The starting design is an antibody Fv, a heavy chain (HC) paired with a light chain (LC), set against a bacterial metal-binding protein.

Target: MDTSNPNGRSDDGKLPTVDPVSSDQPEIHGHEVMRMMVESGQAYDADSLQTAVIERFGVTARFCTCSASGMTAAELVVFLDQRGKLTPTDGGFTTTPDKICDH

Starting design: VH: EVQLVESGGGVVQPGGSLRLSCVASGFTFSSHSMNWVRQAPGKGLEWVAFVSRDGKLKYYAESVRGRFTISRDDSKNTVFLQMDSLRPEDTAIYYCAKVSKTIRRFVYGYYFDHWGQGTLVTVSS VL: QSALTQPASVSGSPGQSITISCTGTTSDNVSLLFVSWYQQHPGKAPKAIIFDVSKRPSGISNRFSGSKFGNTASLTISGLQAEDEADYYCAANLNLLPGLFGGGTKVTVL

The predicted pose of the binder on its target:
């Protein structure tokens, strides 16, 4: 099974059943997503955050944290919320640099 | 009442082409992403293609990538599936499907809230 | 094979309750966060009966219920009736892609 397929290019397998070999790609740590949010300087709503994460890191990207792996973008966002990493704002939410764990 | 009406199916030889159409009514078409889902005879459901509401994001199942093209024309409330280089394994009923978003606090997901009746594509020599 | 596993068939007698399982794996980037269920009668299009794990679309009988525990979603049909004889599919999302379907379960009413 070919896992070099960002967004479905040139592979013969079926989406959305990505063969186990898509797990050969490095997982994106949740800190990278939080860094994206901080760097953008914008507030997100549920739709725009998931979309931004997928656009930045790819539709087949997997995400991890120190205690979880193999997550979809939506699962990562739920994980970050459960850990208090997302701050509600008027019409959306954001994160801050101090919520990003250094080591 | 939401309605989705597919057309354009038929019998075609391997290597041939077909273009499917799905005309939508009863909702604001331009505010919704659209999908094609197929079902081979006696088999389960297989998602085929997705197009975002603005038409800029398109995704395909690996089994059809490079051969099928999804598109939409919001002025006609129509989503299309251009199918090229057809293979016998593409034989299926092709359904047009509308999604609804489910939003939980900071995340969203989709489910198929309405389906068309399907149009049959047969790829046979 | 689908990344979502359903039993091939389930049967029950009228008035009984049956449960259909749908099990995914995290190694295939599959999540049951937004599981939906679809009913399909022979020759007909699928119809949504459960979304967001446990919610019912308008017009769907409360005999249909959904739940999730761990990496397994379940559809329960209580008070089984002859018209419940159909194929049932679970589905999950892969990021923006809504149609990660299970292989389907044929329900037979005895």
């Amino acid at each position: 099974m070919d896992t070099s397929n960002p967004n479905g290019r040139s592979d013969d397998g079926k989406l959305p059943t990505v063969d186990p070999v898509s797990s050969d790609q490095p997982e994106i740590h949740g800190h990278e997503v939080m860094r994206m949010m901080v760097e953008s300087g914008q507030a997100y709503d549920a739709d725009s955050l998931q979309t931004a994460v997928i656009e930045r890191f790819g539709v087949t990207a997997r995400f991890c944290t120190c205690s979880a792996s193999g997550m979809t973008a939506a699962e990562l966002v739920v994980f970050l919320d459960q850990r208090g990493k997302l701050t509600p704002t008027d019409g959306g939410f954001t994160t801050t640099p101090d919520k990003i764990c250094d080591h | 009442e939401v309605q989705l009406v597919e057309s354009g199916g038929g019998v075609v030889q391997p290597g041939g082409s077909l273009r499917l159409s799905c005309v939508a009514s009863g909702f604001t078409f331009s505010s919704h992403s659209m999908n094609w889902v197929r079902q081979a005879p006696g088999k389960g459901l297989e998602w085929v293609a997705f197009v975002s509401r603005d038409g800029k994001l398109k995704y395909y199942a690996e089994s059809v990538r490079g051969r099928f093209t999804i598109s939409r024309d919001d002025s006609k409330n129509t989503v299309f599936l251009q199918m090229d280089s057809l293979r016998p394994e593409d034989t299926a009923i092709y359904y047009c499907a509308k999604v609804s978003k489910t939003i939980r606090r900071f995340v969203y997901g989709y489910y198929f809230d309405h389906w068309g009746q399907g149009t049959l594509v047969t790829v046979s020599s | 094979q689908s990344a979502l596993t359903q039993p091939a068939s389930v049967s029950g007698s009228p008035g009984q309750s049956i449960t259909i399982s749908c099990t995914g794996t995290t190694s295939d980037n599959v999540s049951l966060l937004f599981v939906s269920w679809y009913q399909q009668h022979p020759g007909k299009a699928p119809k949504a009966i459960i979304f967001d794990v446990s919610k019912r679309p308008s017009g769907i009988s409360n005999r249909f219920s959904g739940s999730k525990f761990g990496n397994t979603a379940s559809l329960t049909i209580s008070g089984l009736q002859a018209e419940d004889e159909a194929d049932y599919y679970c589905a999950a999302n892969l990021n923006l892609l809504p149609g990660l379907f299970g292989g389907g379960t044929k329900v037979t009413v005895l």

Residues are numbered sequentially along each chain. Every structure and binding outcome here is a computed prediction, not a measurement.

The binder's CDR-H3 lies across the target's helices. HC K101 and R105 form salt bridges with target D47 and D81, while HC F106, V107 and Y108 cover the surface from A46 to F93. LC S31 and L33 meet target E75, and CDR-L3 rests against target I54 and V59. Each step alters the parent sequence, meaning the best design so far.

## Step 1: LC S31D and G99A

How do LC S31D and G99A together change predicted binding?

Result: They erode it, and the parent sequence stays.

In CDR-L1, S31 hydrogen-bonds to target E75, while G99 in CDR-L3 has no lasting contact. The variant cannot be placed reliably on the target. Aspartate may repel E75, or alanine may strain its loop, but this step cannot separate the two.

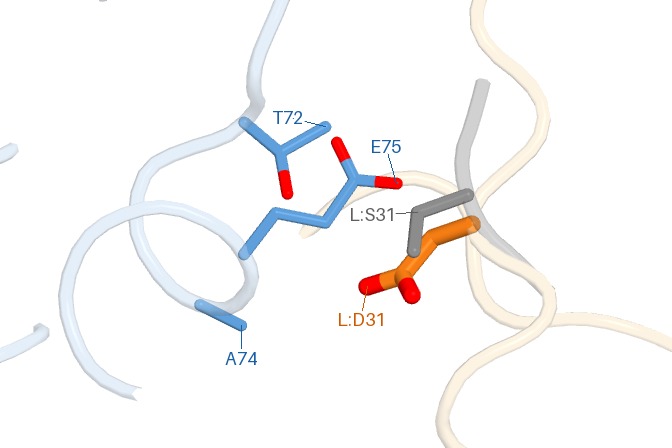
LC S31D beside target T72, A74 and E75, with the old side chain gray, the new one orange and the target's residues blue. Throughout, dashed lines are the polar contacts of just the one model drawn; the text counts only contacts that most of the models share.

## Step 2: HC Y108S

Is HC Y108S good or bad for predicted binding?

Result: Good, and it is carried forward.

The CDR-H3 tyrosine lies against target A46, D47 and Q50 and hydrogen-bonds to T51. Serine gives up that coverage, keeps the backbone hydrogen bond to Q50 and adds a bond to the backbone of D47. HC K101 now presses against D47, and HC Y110 hydrogen-bonds to it. The smaller residue probably lets its neighbours close in.

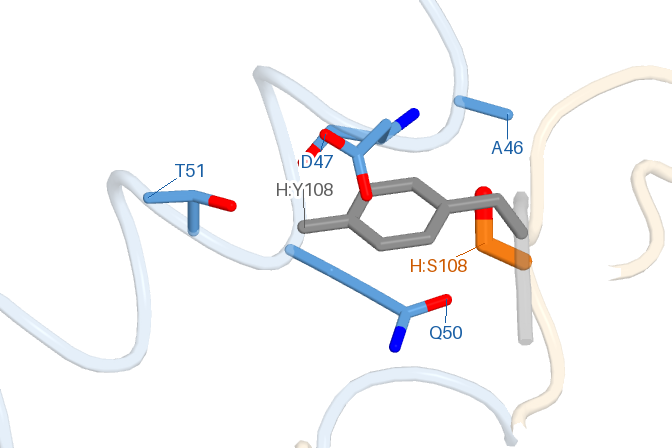
HC Y108S with target A46, D47, Q50 and T51.

## Step 3: LC T26A and L33I

With LC T26A and L33I, would the binder be expected to hold the target more firmly?

Result: No, less firmly, so neither is kept.

Both sit in CDR-L1, where position 26 stays clear of the target. Isoleucine retains leucine's contacts with target A74 and E75 and adds V78. However, the binder shifts, and HC S108 trades its bond to the D47 backbone for one to the side chain. An added contact need not mean a better fit.

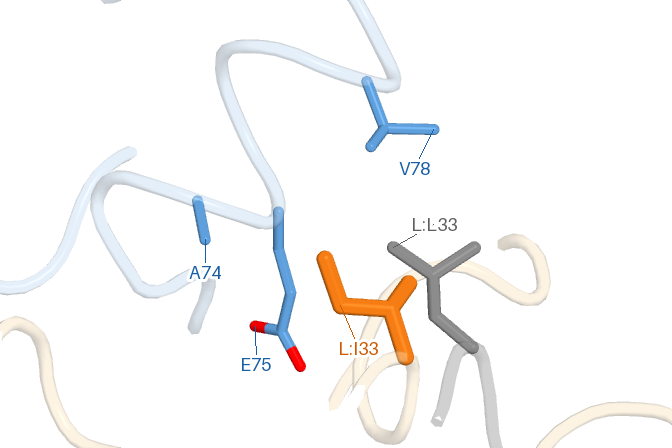
LC L33I with target A74, E75 and V78.

## Step 4: HC S33D

What does HC S33D do to predicted binding?

Result: It boosts it, and the variant becomes the parent sequence.

Neither residue at this CDR-H1 position makes steady contact with the target. Elsewhere, HC Y59 reaches target P16, and HC K56 meets target R9, although both carry positive charge. These contacts do not clearly explain the gain, which may be indirect.

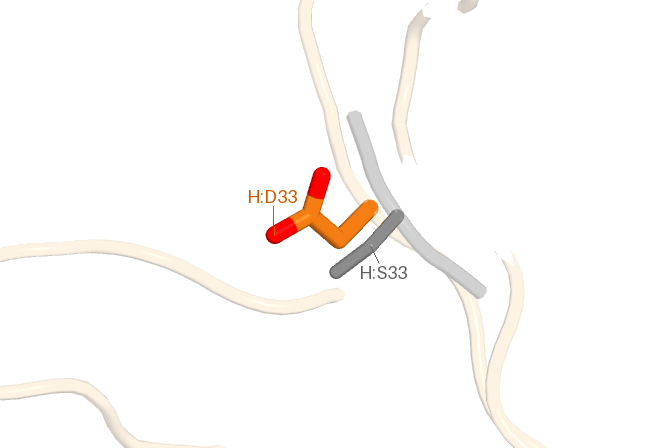
HC S33D, with no target residue near enough to draw.

## Step 5: HC K101E and LC L96I

Are HC K101E and LC L96I good or bad for predicted binding?

Result: Very bad, and both are dropped.

K101 in CDR-H3 forms a salt bridge with target D47, and L96 in CDR-L3 nestles against target Q50 and I54. No dependable complex emerges for the variant. Putting an acid opposite D47 is a likely cause, though isoleucine's different branching could contribute.

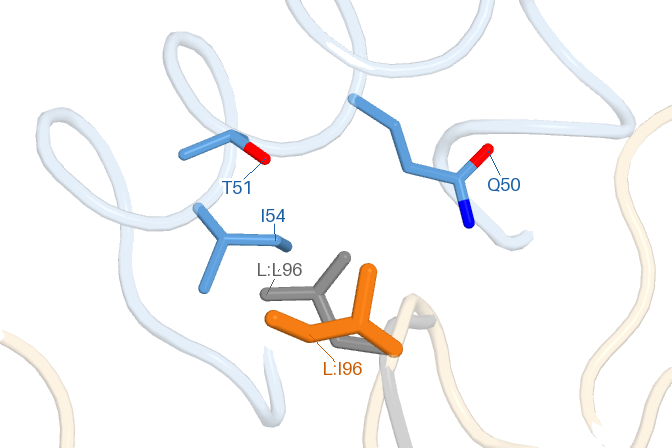
LC L96I, overlaid on the parent's pose, with target Q50, T51 and I54.

## Step 6: HC Y110I and LC D28Y

Would HC Y110I with LC D28Y give a firmer predicted hold?

Result: No, a much weaker one, and the parent sequence stands.

Isoleucine has no hydroxyl, and the hydrogen bond from CDR-H3's Y110 to target D47 disappears. In CDR-L1, position 28 swaps a backbone hydrogen bond with target R62 for contact with P20. The binder moves, and HC R53 loses its salt bridge to D47. Weaker anchoring at D47 may explain the decline, but either replacement could be responsible.

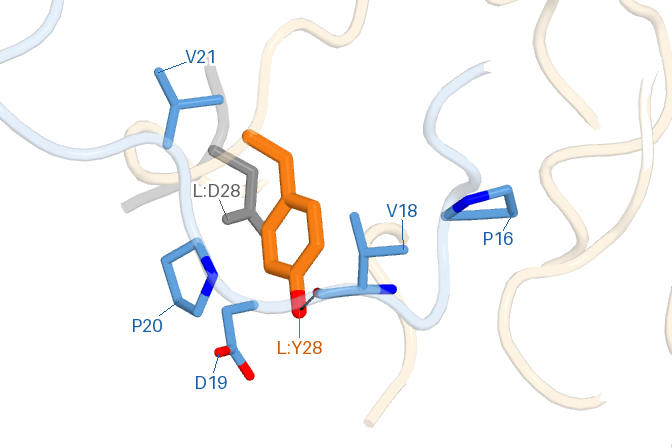
LC D28Y near target V18, D19, P20 and V21, with the old binder overlaid on the new pose.

## Step 7: HC D54Q and F106Y

How does predicted binding respond to HC D54Q and F106Y?

Result: It improves, and both join the parent sequence.

Position 54 in CDR-H2 has no steady target contact before or after. In CDR-H3, tyrosine keeps an aromatic ring against target D81, L86 and F93, though it loses P88. HC S108 now rests against target D47 without bonding to its backbone. HC K56 leaves target R9 for a salt bridge with E55. That better charge pairing may help, but neither replacement can take the credit alone.

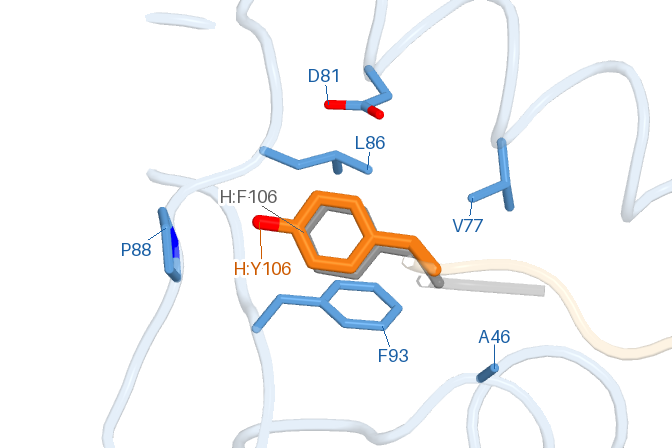
HC F106Y among target D81, L86, P88 and F93.

## Step 8: LC F34Y and L94N

Good or bad for predicted binding: LC F34Y with L94N?

Result: Good, and both are carried forward.

F34 in CDR-L1 only grazes target A74, and tyrosine makes no steady contact. L94 in CDR-L3 brushes several target loop residues, whereas asparagine hydrogen-bonds to R62. The binder shifts, and LC D28 loses its own backbone bond to R62. A polar amide plausibly suits this spot better than a loosely fitted leucine, although F34Y may also matter.

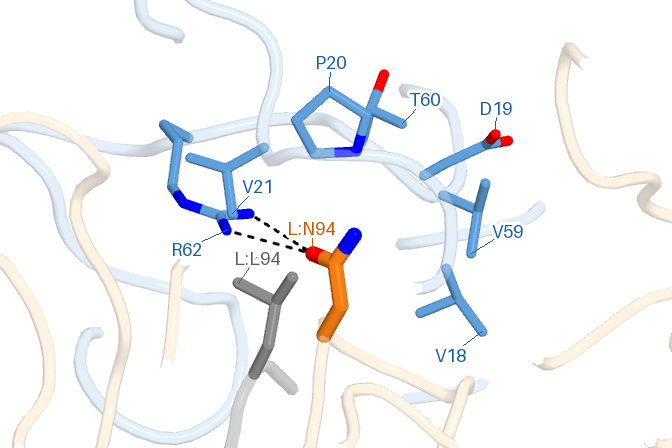
LC L94N near target V18, P20, V59, T60 and R62.

## Step 9: LC S31E

With LC S31E, would the binder be expected to grip more firmly?

Result: No, far less firmly, so serine stays.

The small CDR-L1 serine sits against target E75 and hydrogen-bonds to it. With glutamate, no reliable pose is found. The longer, negative side chain probably both crowds and repels E75.

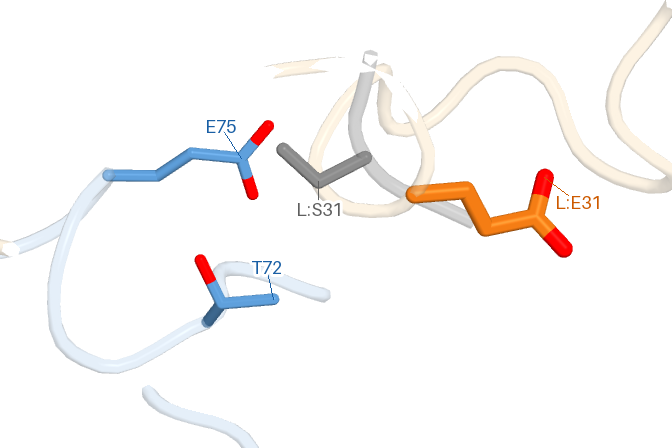
LC S31E, overlaid on the parent's pose, with target T72 and E75.

## Step 10: HC Y110S

How does HC Y110S change predicted binding?

Result: It erodes it sharply and is discarded.

This CDR-H3 tyrosine hydrogen-bonds to target D47 and leans on Q50. The serine variant has no trustworthy placement. Serine also carries a hydroxyl, but presumably lacks the reach and the broad ring needed to serve both partners.

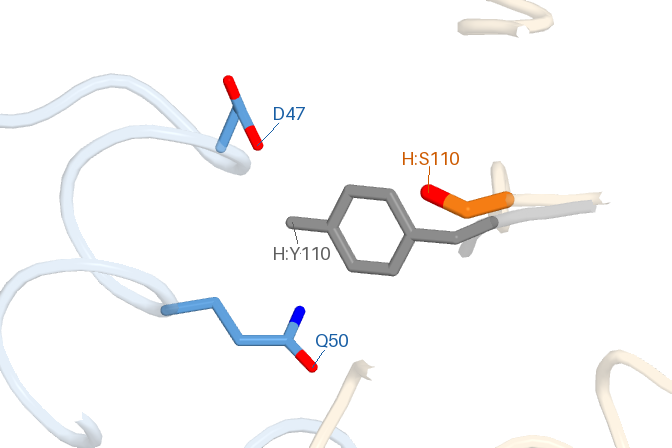
HC Y110S, overlaid on the parent's pose, with target D47 and Q50.

## Step 11: HC R105N and Y110K

Are HC R105N and Y110K good or bad for predicted binding?

Result: Very bad, and neither is kept.

Both are in CDR-H3. Neutral asparagine cannot reproduce the salt bridge from R105 to target D81. Lysine might pair with target D47, but lacks the ring that meets Q50. The complex becomes uncertain. Since losing Y110 alone is costly in step 10, the importance of R105 remains unclear.

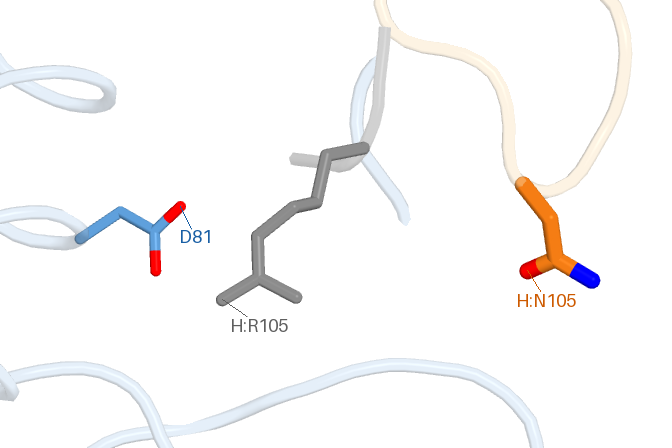
HC R105N, overlaid on the parent's pose, with target D81.

## Step 12: HC Y106R

Would HC Y106R give a firmer predicted hold on the target?

Result: No, a far weaker one, so tyrosine remains.

The CDR-H3 ring lies against target D81, L86 and F93. Arginine might seem a natural partner for D81, yet it makes no lasting contact, and the binder adopts a different pose. This partly hydrophobic patch appears to prefer an aromatic ring to a flexible, charged chain.

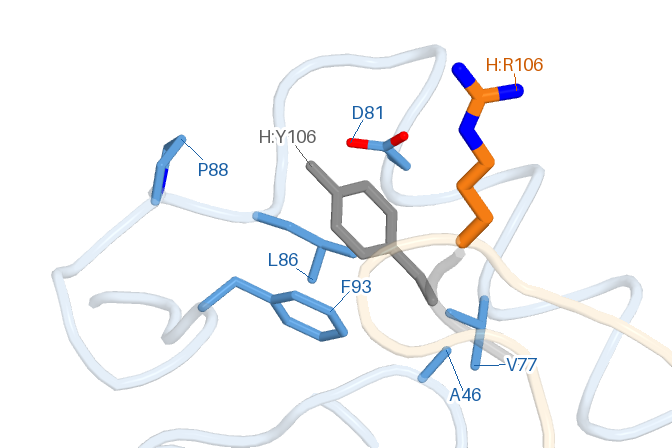
HC Y106R among target D81, L86, P88 and F93.

## Step 13: LC S31D

What does LC S31D, on its own, do to predicted binding?

Result: It erodes it badly and is set aside.

Aspartate gains a hydrogen bond to target T72 but loses serine's bond to E75, and the binder shifts. Two negative charges now sit close together, which probably outweighs the new bond.

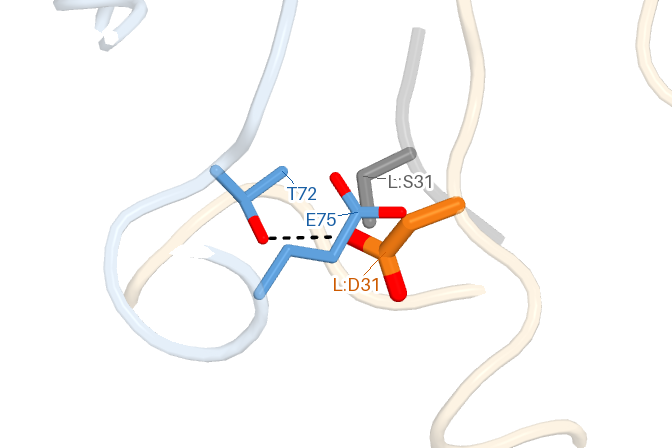
LC S31D with target T72 and E75.

## Step 14: HC K101N and LC S31N

Good or bad for predicted binding: HC K101N with LC S31N?

Result: Very bad, and the parent sequence is unchanged.

The CDR-H3 lysine pairs with target D47, and the CDR-L1 serine with target E75. With both replaced, the binder finds no dependable position. Asparagine brings no repelling charge, but it cannot form lysine's salt bridge and is bulkier than serine. Either change could account for the loss.

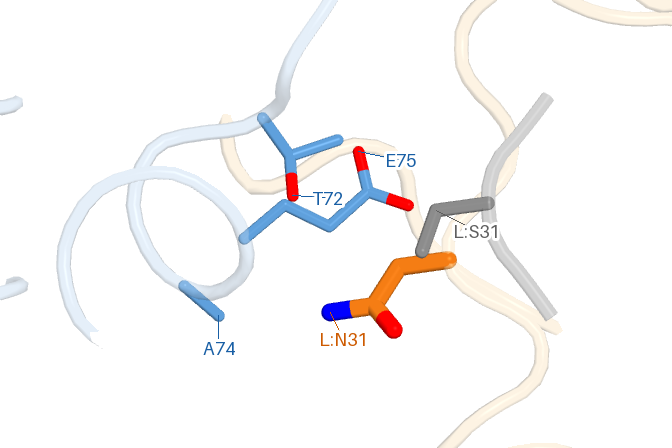
LC S31N, overlaid on the parent's pose, with target T72, A74 and E75.

## Step 15: HC Y106F and LC L96T

With HC Y106F and LC L96T, would the binder be expected to hold on more firmly?

Result: No, much less firmly, so both are dropped.

Phenylalanine preserves the CDR-H3 contacts with target D81, L86 and F93. In CDR-L3, leucine fits against target Q50, T51 and I54, while the shorter threonine only skims Q50, I54 and V59. The binder shifts, and HC S108 no longer rests against target D47. The contacts point toward L96T, though it is not tested alone.

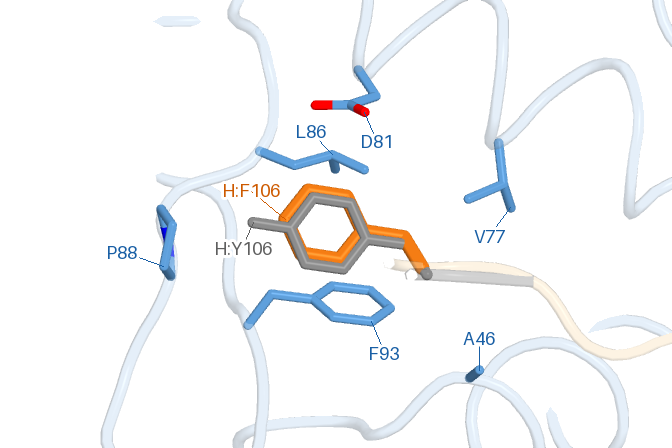
HC Y106F among target D81, L86, P88 and F93.

## Step 16: HC Y59R

How does HC Y59R affect predicted binding?

Result: It erodes it severely and is not kept.

This CDR-H2 tyrosine lies against target V59. With arginine, no reliable complex is obtained. A charged side chain is probably a poor substitute for a flat ring beside the nonpolar valine.

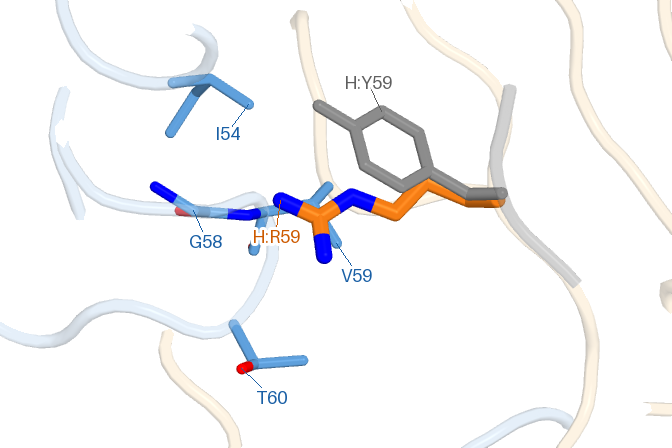
HC Y59R, overlaid on the parent's pose, with target I54, G58, V59 and T60.

## Step 17: LC G99A

Is LC G99A, by itself, good or bad for predicted binding?

Result: Very bad, so glycine stays.

G99 has no steady target contact, yet adding a methyl group leaves the pose uncertain. Contacts do not explain this. Glycine may permit a backbone shape or a close fit that CDR-L3 needs.

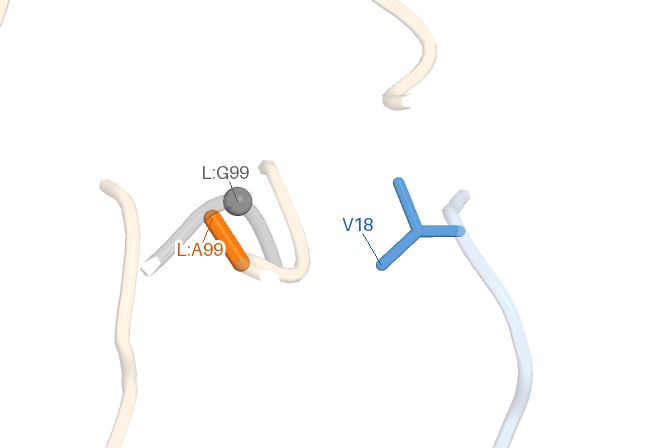
LC G99A, overlaid on the parent's pose, with target V18.

## Step 18: LC S31T

Would LC S31T give a firmer predicted grip?

Result: No, a far weaker one, and the parent sequence is retained.

Threonine keeps serine's contact and hydrogen bond with target E75. Even so, the binder shifts, and framework residue HC W47 loses touch with target V18. Charge alone therefore cannot explain this position's sensitivity. Every replacement tried here is larger than serine, which suggests a tight fit.

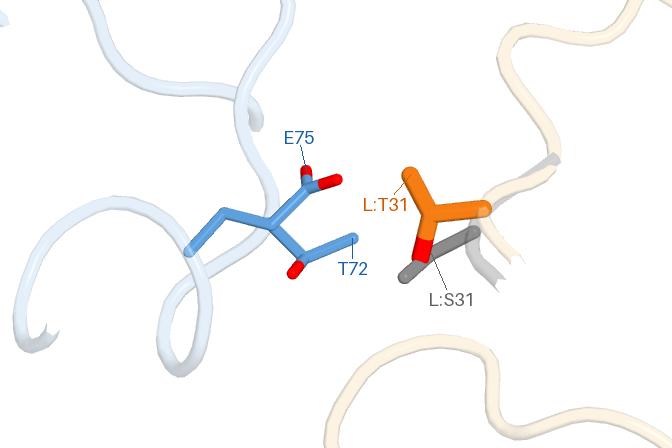
LC S31T with target T72 and E75, the old binder overlaid on the new pose.

## The resulting design

The best design overall comes from step 8. It carries HC S33D, D54Q, F106Y and Y108S, with LC F34Y and L94N. Its modelled interface is confident, and its predicted binding is far better than that of the starting design.

Final design: VH: EVQLVESGGGVVQPGGSLRLSCVASGFTFSSHDMNWVRQAPGKGLEWVAFVSRQGKLKYYAESVRGRFTISRDDSKNTVFLQMDSLRPEDTAIYYCAKVSKTIRRYVSGYYFDHWGQGTLVTVSS VL: QSALTQPASVSGSPGQSITISCTGTTSDNVSLLYVSWYQQHPGKAPKAIIFDVSKRPSGISNRFSGSKFGNTASLTISGLQAEDEADYYCAANNNLLPGLFGGGTKVTVL

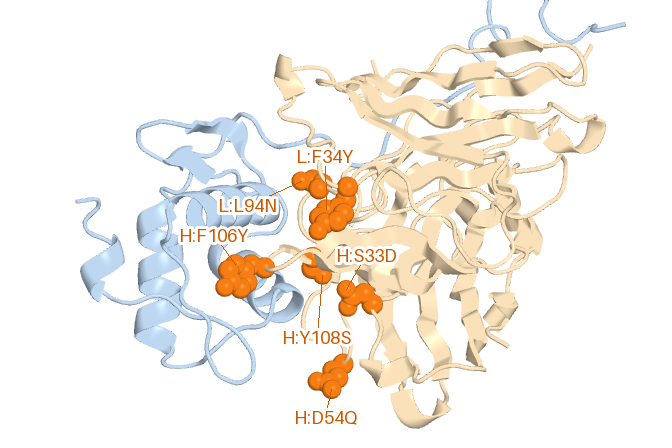
The whole final complex, with the target pale blue, the binder pale orange and the side chains that differ from the start as orange spheres.

The predictions favor a binder that meets this target's acidic residues with positive charges and well-placed hydroxyls. Target D47 is a hub, engaged by HC R53, K101 and Y110, and a small serine at HC 108 seems to make room around it. HC K56 pairs with target E55 and HC R105 with D81, though neither is tested alone. Target E75 is best served by serine at LC 31.

The nonpolar patches favor an aromatic ring at HC 106 against target L86 and F93, and tyrosine at HC 59 against V59. The best design also keeps HC V107 on target A74, V77 and V78, leucines at LC 33 and 96, and asparagines at LC 94 and 95 that hydrogen-bond to the target's loop from V59 to R62.

The predictions argue against acids facing D47 or E75, extra bulk at LC 31, arginine in place of the rings at HC 59 and 106, and giving up HC Y110. They also favor leaving LC G99 alone, even though it makes no steady contact with the target.